Shaping a minibinder against a barstar domain protein from Gordonia

The surface our binder covers has an alanine-rich helical patch, a neighbouring strand that carries two arginines, and surrounding loops dotted with aspartates. It belongs to a barstar (barnase inhibitor) domain-containing protein from Gordonia.

Here is the target sequence, which may be one domain of that protein: MSAALPADFLTSGPGAALAVGDVDTYGTGAAVRRLSGAAMRTVDGLYDAFAAAWDFPAHFGFNKDAFDDVIGDLPAGLRTSTGAIATGVLTIIDDAGLLLADATDDDREWFATSPSFWRERCARGGRGFGIVLLADDAAVDVVEQRWRAAGGELIRLRQD

And here is the starting minibinder, 63 residues long: DEFARFMDINFGGFLARLSEEDRAIFLAKAREIFERIGAENGDEVYKEISEYYFELKRERRAQ

The two are predicted to dock like this:
Amino acid sequence: MSAALPADFLTSGPGAALAVGDVDTYGTGAAVRRLSGAAMRTVDGLYDAFAAAWDFPAHFGFNKDAFDDVIGDLPAGLRTSTGAIATGVLTIIDDAGLLLADATDDDREWFATSPSFWRERCARGGRGFGIVLLADDAAVDVVEQRWRAAGGELIRLRQD
Amino acid sequence: DEFARFMDINFGGFLARLSEEDRAIFLAKAREIFERIGAENGDEVYKEISEYYFELKRERRAQ
């Protein structure tokens, strides 16, 4: 059972969404990477996970400014799972209750408030951008509450 | 090779961050997962392979 993304998710709005269970990425035209919140309890874990998933350059400095620069300017020629040239980049994070759970308030605020900025940067290069958080029924309300308390916005997806 | 293409598209950055020894271990496990689940279930295959990658990295950091 998978939630659907809004048709313009990668090009408008907050750049972040939250769903219970899973999300349907079919037809988005995006290169898709799936990461585990369990691997990203700390900000250093988050840097490692993103750097691996999106193949960040070797000079990536493992800090927020470097992350902002790299994620908004990923290399040309990324492909969808079927091999087409992707028109967007989409990161799906499961177990989102664990995302940055052992990090600082500043780390959580940075990650929660940055997706629209990252999307605007990707848009300069002609690509969409988005992040989808996944949680189970037990955690989803807490995840939303923490994201919004950190100053972030997100689209809460409905399952149907 | 369908597995090789899948790994090249989806896991290039992961593979580049492993030692030669760990890359061989990761690829062997990834092929096992790919063959068990099947290419038509690519999202599920991706999820299991990526979980194994982070488990392997965590084990190496604990040393």
């Amino acid at each position: 059972m998978s939630a659907a993304l809004p048709a313009d998710f990668l090009t408008s709005g907050p750049g972040a969404a939250l769903a219970v269970g899973d999300v349907d990425t079919y037809g988005t035209g995006a290169a898709v990477r799936r990461l585990s919140g369990a691997a990203m309890r700390t900000v250093d874990g988050l840097y490692d996970a993103f750097a691996a998933a999106w193949d960040f350059p070797a000079h990536f400095g493992f800090n927020k400014d470097a992350f902002d620069d790299v994620i908004g300017d990923l290399p040309a020629g990324l492909r969808t799972s079927t091999g087409a040239i992707a028109t967007g980049v989409l990161t799906i994070i499961d177990d989102a209750g664990l995302l940055l759970a052992d990090a600082t308030d500043d780390d959580r605020e940075w990650f929660a408030t940055s997706p629209s900025f990252w999307r605007e940067r990707c848009a300069r290069g002609g690509r969409g951008f988005g992040i989808v958080l996944l949680a189970d029924d037990a955690a989803v309300d807490v995840v939303e509450q923490r994201w919004r308390a950190a100053g972030g916005e997100l689209i809460r997806l409905r399952q149907d | 090779d369908e597995f090789a293409r899948f790994m090249d598209i989806n896991f290039g950055g992961f593979l580049a961050r492993l030692s030669e020894e760990d890359r061989a271990i990761f690829l062997a496990k990834a092929r096992e997962i790919f063959e068990r689940i099947g290419a038509e279930n690519g999202d599920e295959v991706y999820k299991e392979i990526s979980e194994y990658y982070f488990e392997l990295k965590r084990e190496r950091r604990a040393q």

All structures and binding outcomes here are computational predictions from a model, not measurements.

The binder starts out touching the target with two helices. On helix 1, Phe14 rests against target Ala52 and Ala53, while Arg17 forms a salt bridge with target Asp55. On helix 3, Asp43 and Tyr46 meet target Arg34, and Phe54 covers target Leu35, Ala39 and Ala49. Each round alters the running best, the top design so far.

We begin with I9E and D43S, which together score far below the starting design. Binder Ile9 grazed target Arg33 and the loop around Arg79, and binder Asp43 paired with target Arg34. The model cannot place this variant reliably, so we have no new contacts to read and cannot separate the two substitutions.

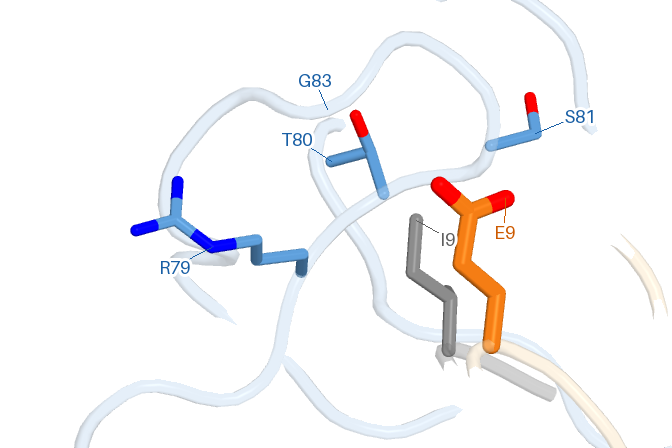
I9E beside target Arg79, Thr80, Ser81 and Gly83, with the old side chain gray, the new one orange and target residues blue. Here and below, any dashes link polar atoms that lie close in one sampled model; a bond that most other predictions lack is treated as absent in the text.

Round two combines R17G with Y46F and also lands far below the start, with no dependable pose. Glycine removes the side chain that paired with target Asp55 and hydrogen-bonded to the backbone of Ala51 and Phe56. That looks costlier than losing the hydroxyl of binder Tyr46, though this round cannot tell us.

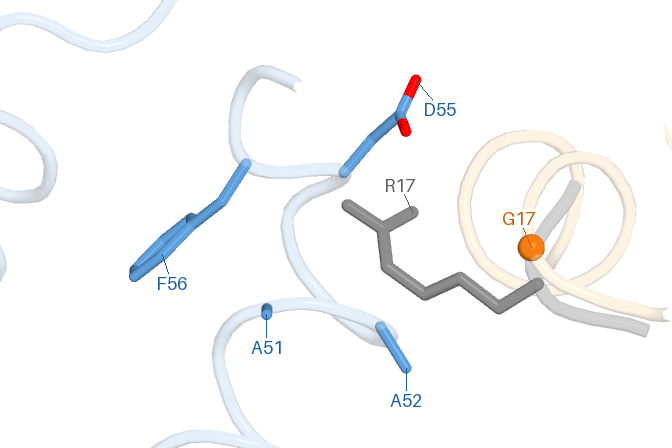
R17G laid onto the earlier pose, near target Ala51, Ala52, Asp55 and Phe56.

Next comes D43E, which scores above the start and becomes the running best. The binder's aspartate was paired with target Arg34. Glutamate, one carbon longer, instead hydrogen-bonds to target Thr25 and the backbone of Tyr26, despite the like charge of Asp24 nearby. The extra reach probably suits this loop, although contacts shift elsewhere too: binder Asn10, for example, now touches target Ser81.

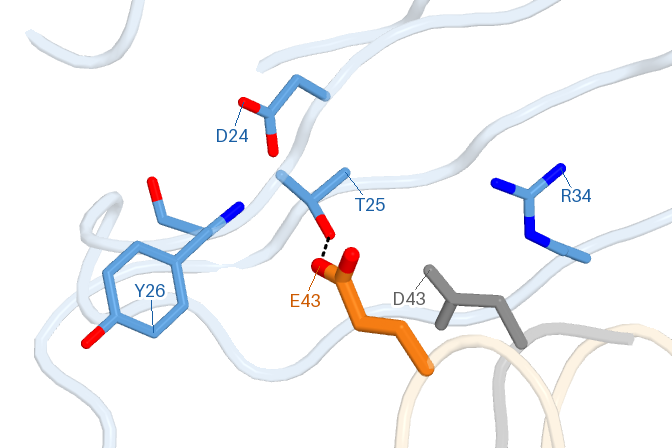
D43E among target Asp24, Thr25, Tyr26 and Arg34.

With K47Q and S50D, both on helix 3, the design falls far below the running best. Binder Lys47 had a salt bridge to target Asp22, and binder Ser50 a hydrogen bond to the backbone of target Arg34. The new pose is uncertain, but removing a charge pair or pushing a carboxylate toward the strand could each be costly.

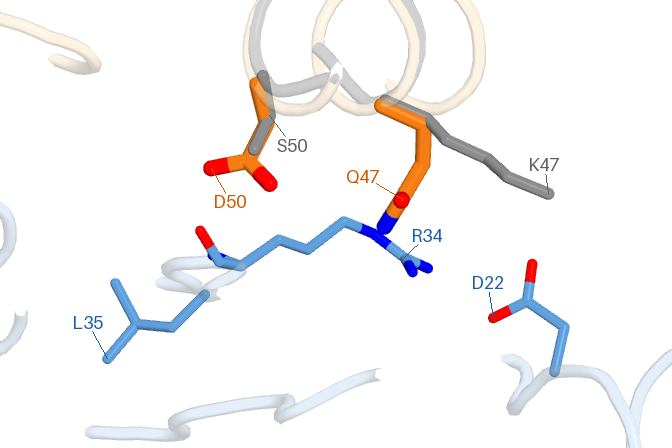
K47Q and S50D laid onto the earlier pose, near target Asp22, Arg34 and Leu35.

Round five, F14Q, scores far above the running best and is carried forward. Glutamine keeps the main-chain hydrogen bond to target Ala52 and the packing against Ala52 and Ala53, while giving up the ring's contact with target Leu35. A slimmer, polar side chain may sit more comfortably here, but the contacts alone do not explain so large a gain.

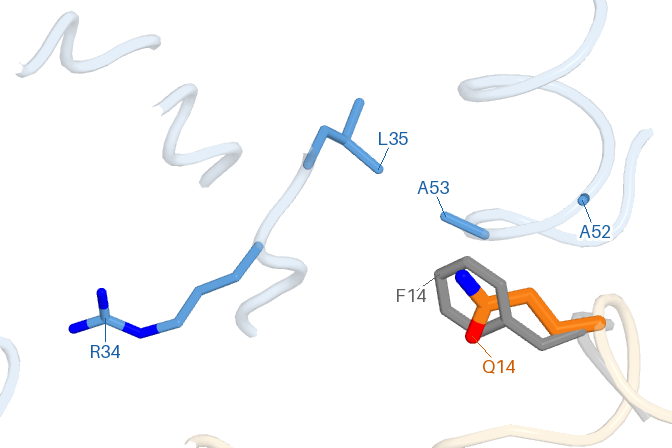
F14Q with target Arg34, Leu35, Ala52 and Ala53.

D8E, on helix 1, comes in far below the running best. Neither aspartate nor glutamate holds a lasting contact with the target here, so the interface offers no clear explanation.

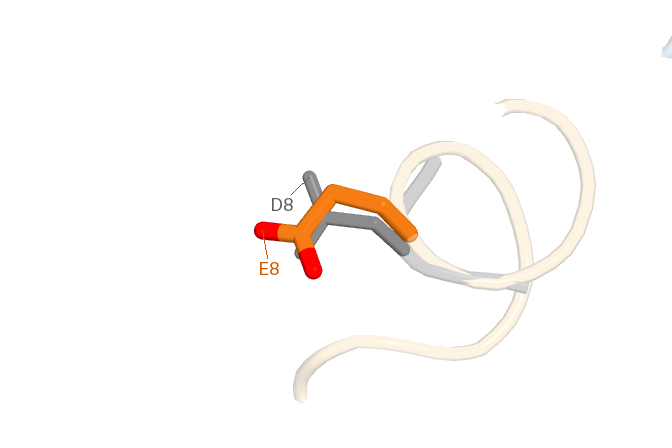
D8E, with no target residue close enough to draw.

In round seven, Y46Q and K47R together score above the running best, and both stay. Binder Tyr46 lay across target Val32, Arg33 and Arg34, whereas glutamine hydrogen-bonds to the backbone of Val32. The bonds from binder positions 46 and 50 to the backbone of target Arg34 disappear. Binder Arg47 keeps the lysine's salt bridge to target Asp22 and its packing on Arg34, without the close approach of like charges. Either substitution could be responsible.

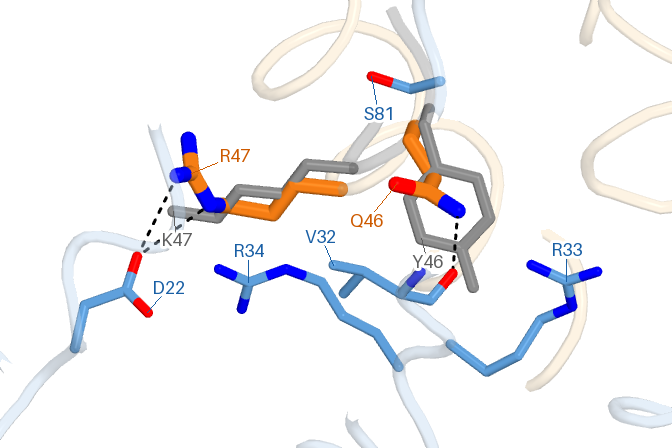
Y46Q and K47R facing target Asp22, Val32, Arg33, Arg34 and Ser81.

Q14Y puts the design far below the new running best. Tyrosine makes the same main-chain bond and covers the same target alanines as glutamine, so the contacts give no reason. Since phenylalanine also trails glutamine, we can infer that an aromatic ring is a poor fit here.

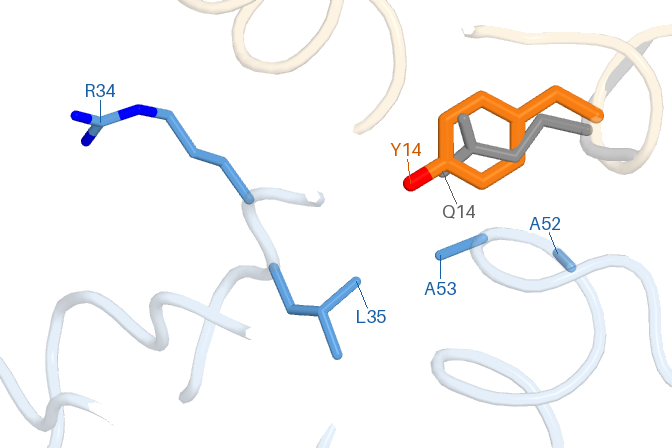
Q14Y with target Arg34, Leu35, Ala52 and Ala53.

Round nine pairs G13E with Q14V, and the result is far below the running best. Binder Gly13 only brushed target Ala52 and Asp55, and the variant finds no trustworthy placement. Glutamate might be repelled by that aspartate, or the branched valine might disturb the helix where it meets the target alanines.

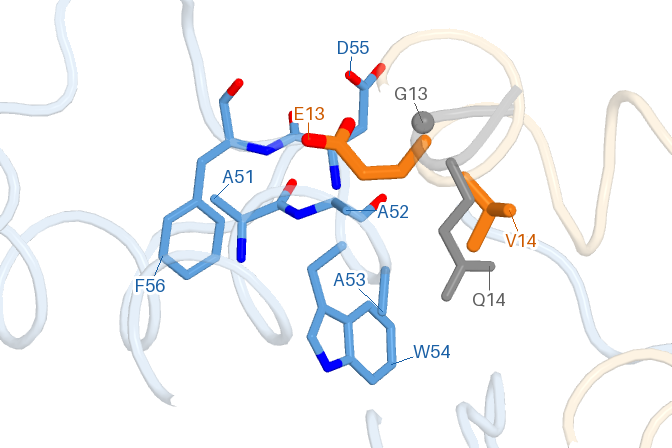
G13E and Q14V laid onto the earlier pose, beside the target stretch from Ala51 to Phe56.

Q46M scores about level with the running best, which stays as it is. Methionine loses the hydrogen bond to target Val32 and makes only glancing contact with Val32, Arg34 and Ser81. That bond therefore seems dispensable.

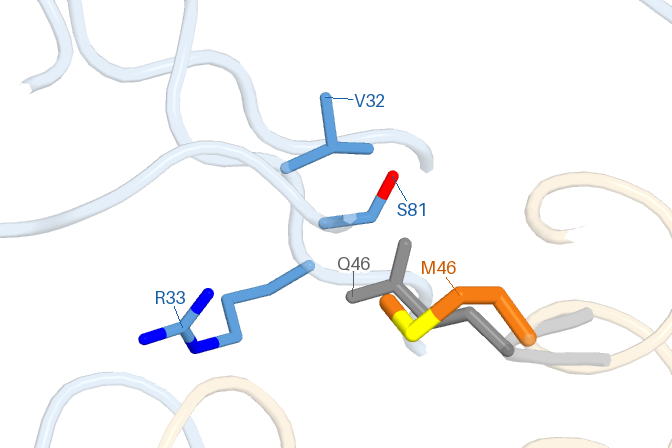
Q46M near target Val32, Arg33 and Ser81.

At the same position, Q46H scores far below the running best, and the model settles on no convincing pose. Losing glutamine's hydrogen bond is an unlikely cause, given methionine, and tyrosine shows that a ring can be accommodated. Histidine's result remains unexplained.

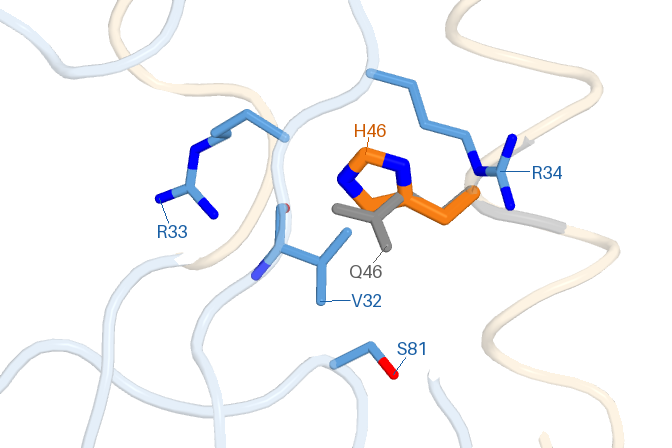
Q46H laid onto the earlier pose, near target Val32, Arg33, Arg34 and Ser81.

Round twelve brings F54W and a score far below the running best. Tryptophan retains the packing on target Leu35, Ser36 and Ala39, reaches Ala49, and adds a hydrogen bond to the backbone of target Arg34. More contacts need not mean a better fit, and the larger ring may simply be too bulky here.

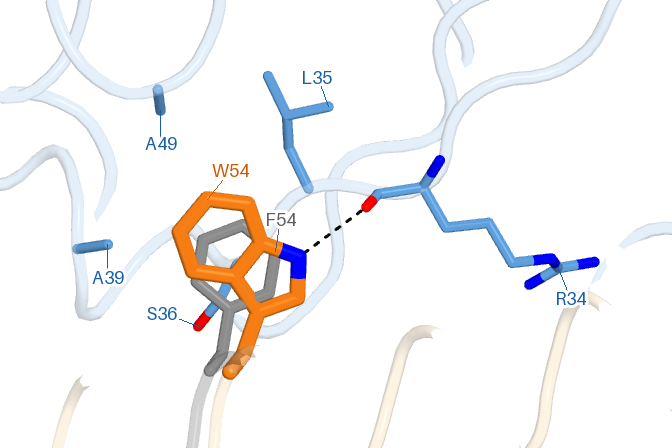
F54W against target Arg34, Leu35, Ser36, Ala39 and Ala49.

R17Y drops the design far below the running best. The salt bridge to target Asp55 and the bonds to the backbone of Ala51 and Phe56 are gone, and the binder docks differently, with tyrosine against target Ser36 and Ala39. This suggests that arginine's charge and hydrogen bonds help set the binder's orientation.

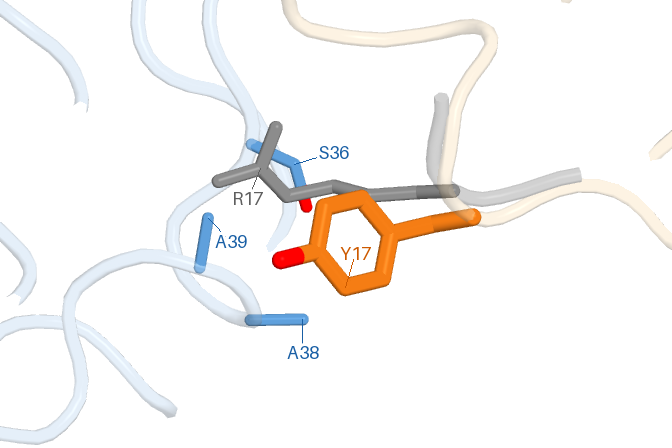
R17Y near target Ser36, Ala38 and Ala39, with the old binder laid onto the new pose.

I9W with E43Q roughly ties the running best, and neither is kept. Tryptophan preserves the backbone hydrogen bond to target Arg33 and extends the packing from Arg79 to Thr82 and Gly83. Binder Gln43 still hydrogen-bonds to target Thr25, without a like charge beside Asp24. Both substitutions may be tolerated, or their effects may cancel.

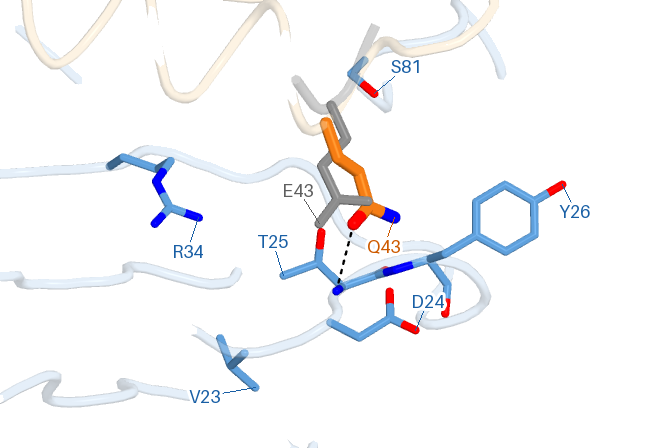
E43Q among target Val23, Asp24, Thr25, Tyr26, Arg34 and Ser81.

Round fifteen, R17V with R47N, scores below the running best. The salt bridges to target Asp55 and Asp22 both vanish, and either loss could matter. In an altered pose, valine lies on target Ser36, Ala38 and Ala39, while asparagine hydrogen-bonds to target Asp24.

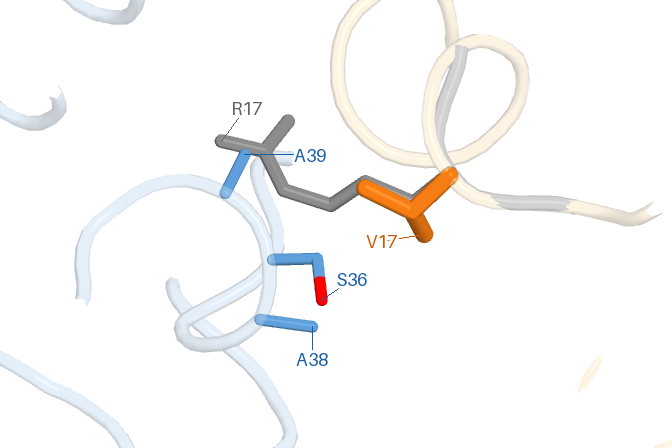
R17V near target Ser36, Ala38 and Ala39, with the old binder laid onto the new pose.

R17Q and Q46M together come out far below the running best. The binder shifts again, with Gln17 on target Ser36, Ala38 and Ala39, and Met46 on target Val32 and Ser81. Because Q46M alone made little difference, losing the arginine and its salt bridge is the likelier cause.

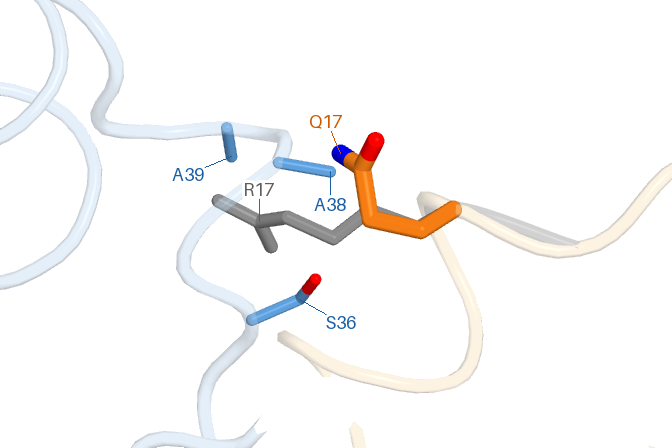
R17Q near target Ser36, Ala38 and Ala39, with the old binder laid onto the new pose.

The best design overall is thus the one from round seven, carrying F14Q, D43E, Y46Q and K47R. It scores far above the start, and its interface is predicted with confidence.

Its sequence is: DEFARFMDINFGGQLARLSEEDRAIFLAKAREIFERIGAENGEEVQREISEYYFELKRERRAQ

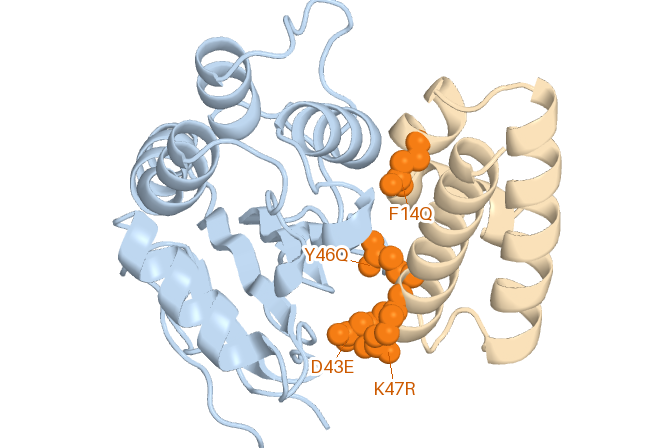
The whole final complex, with the target pale blue, the binder pale orange and the side chains that differ from the start as orange spheres.

So what does this target want from a binder? On helix 1, the predictions favor arginine at position 17, to engage target Asp55 and the nearby backbone, and glutamine at 14, over target Ala52 and Ala53. On helix 3, they favor a polar side chain at 43 long enough to reach target Thr25, a positive charge at 47 facing target Asp22, and phenylalanine at 54 against target Leu35 and Ala39. Position 46 accepts a flexible glutamine or methionine.

The predictions argue against replacing binder Arg17, and against an aromatic ring at 14, histidine at 46, tryptophan at 54 or glutamate at 8. New acidic residues at binder positions 9, 13 and 50 also deserve caution, although each appears only alongside another substitution.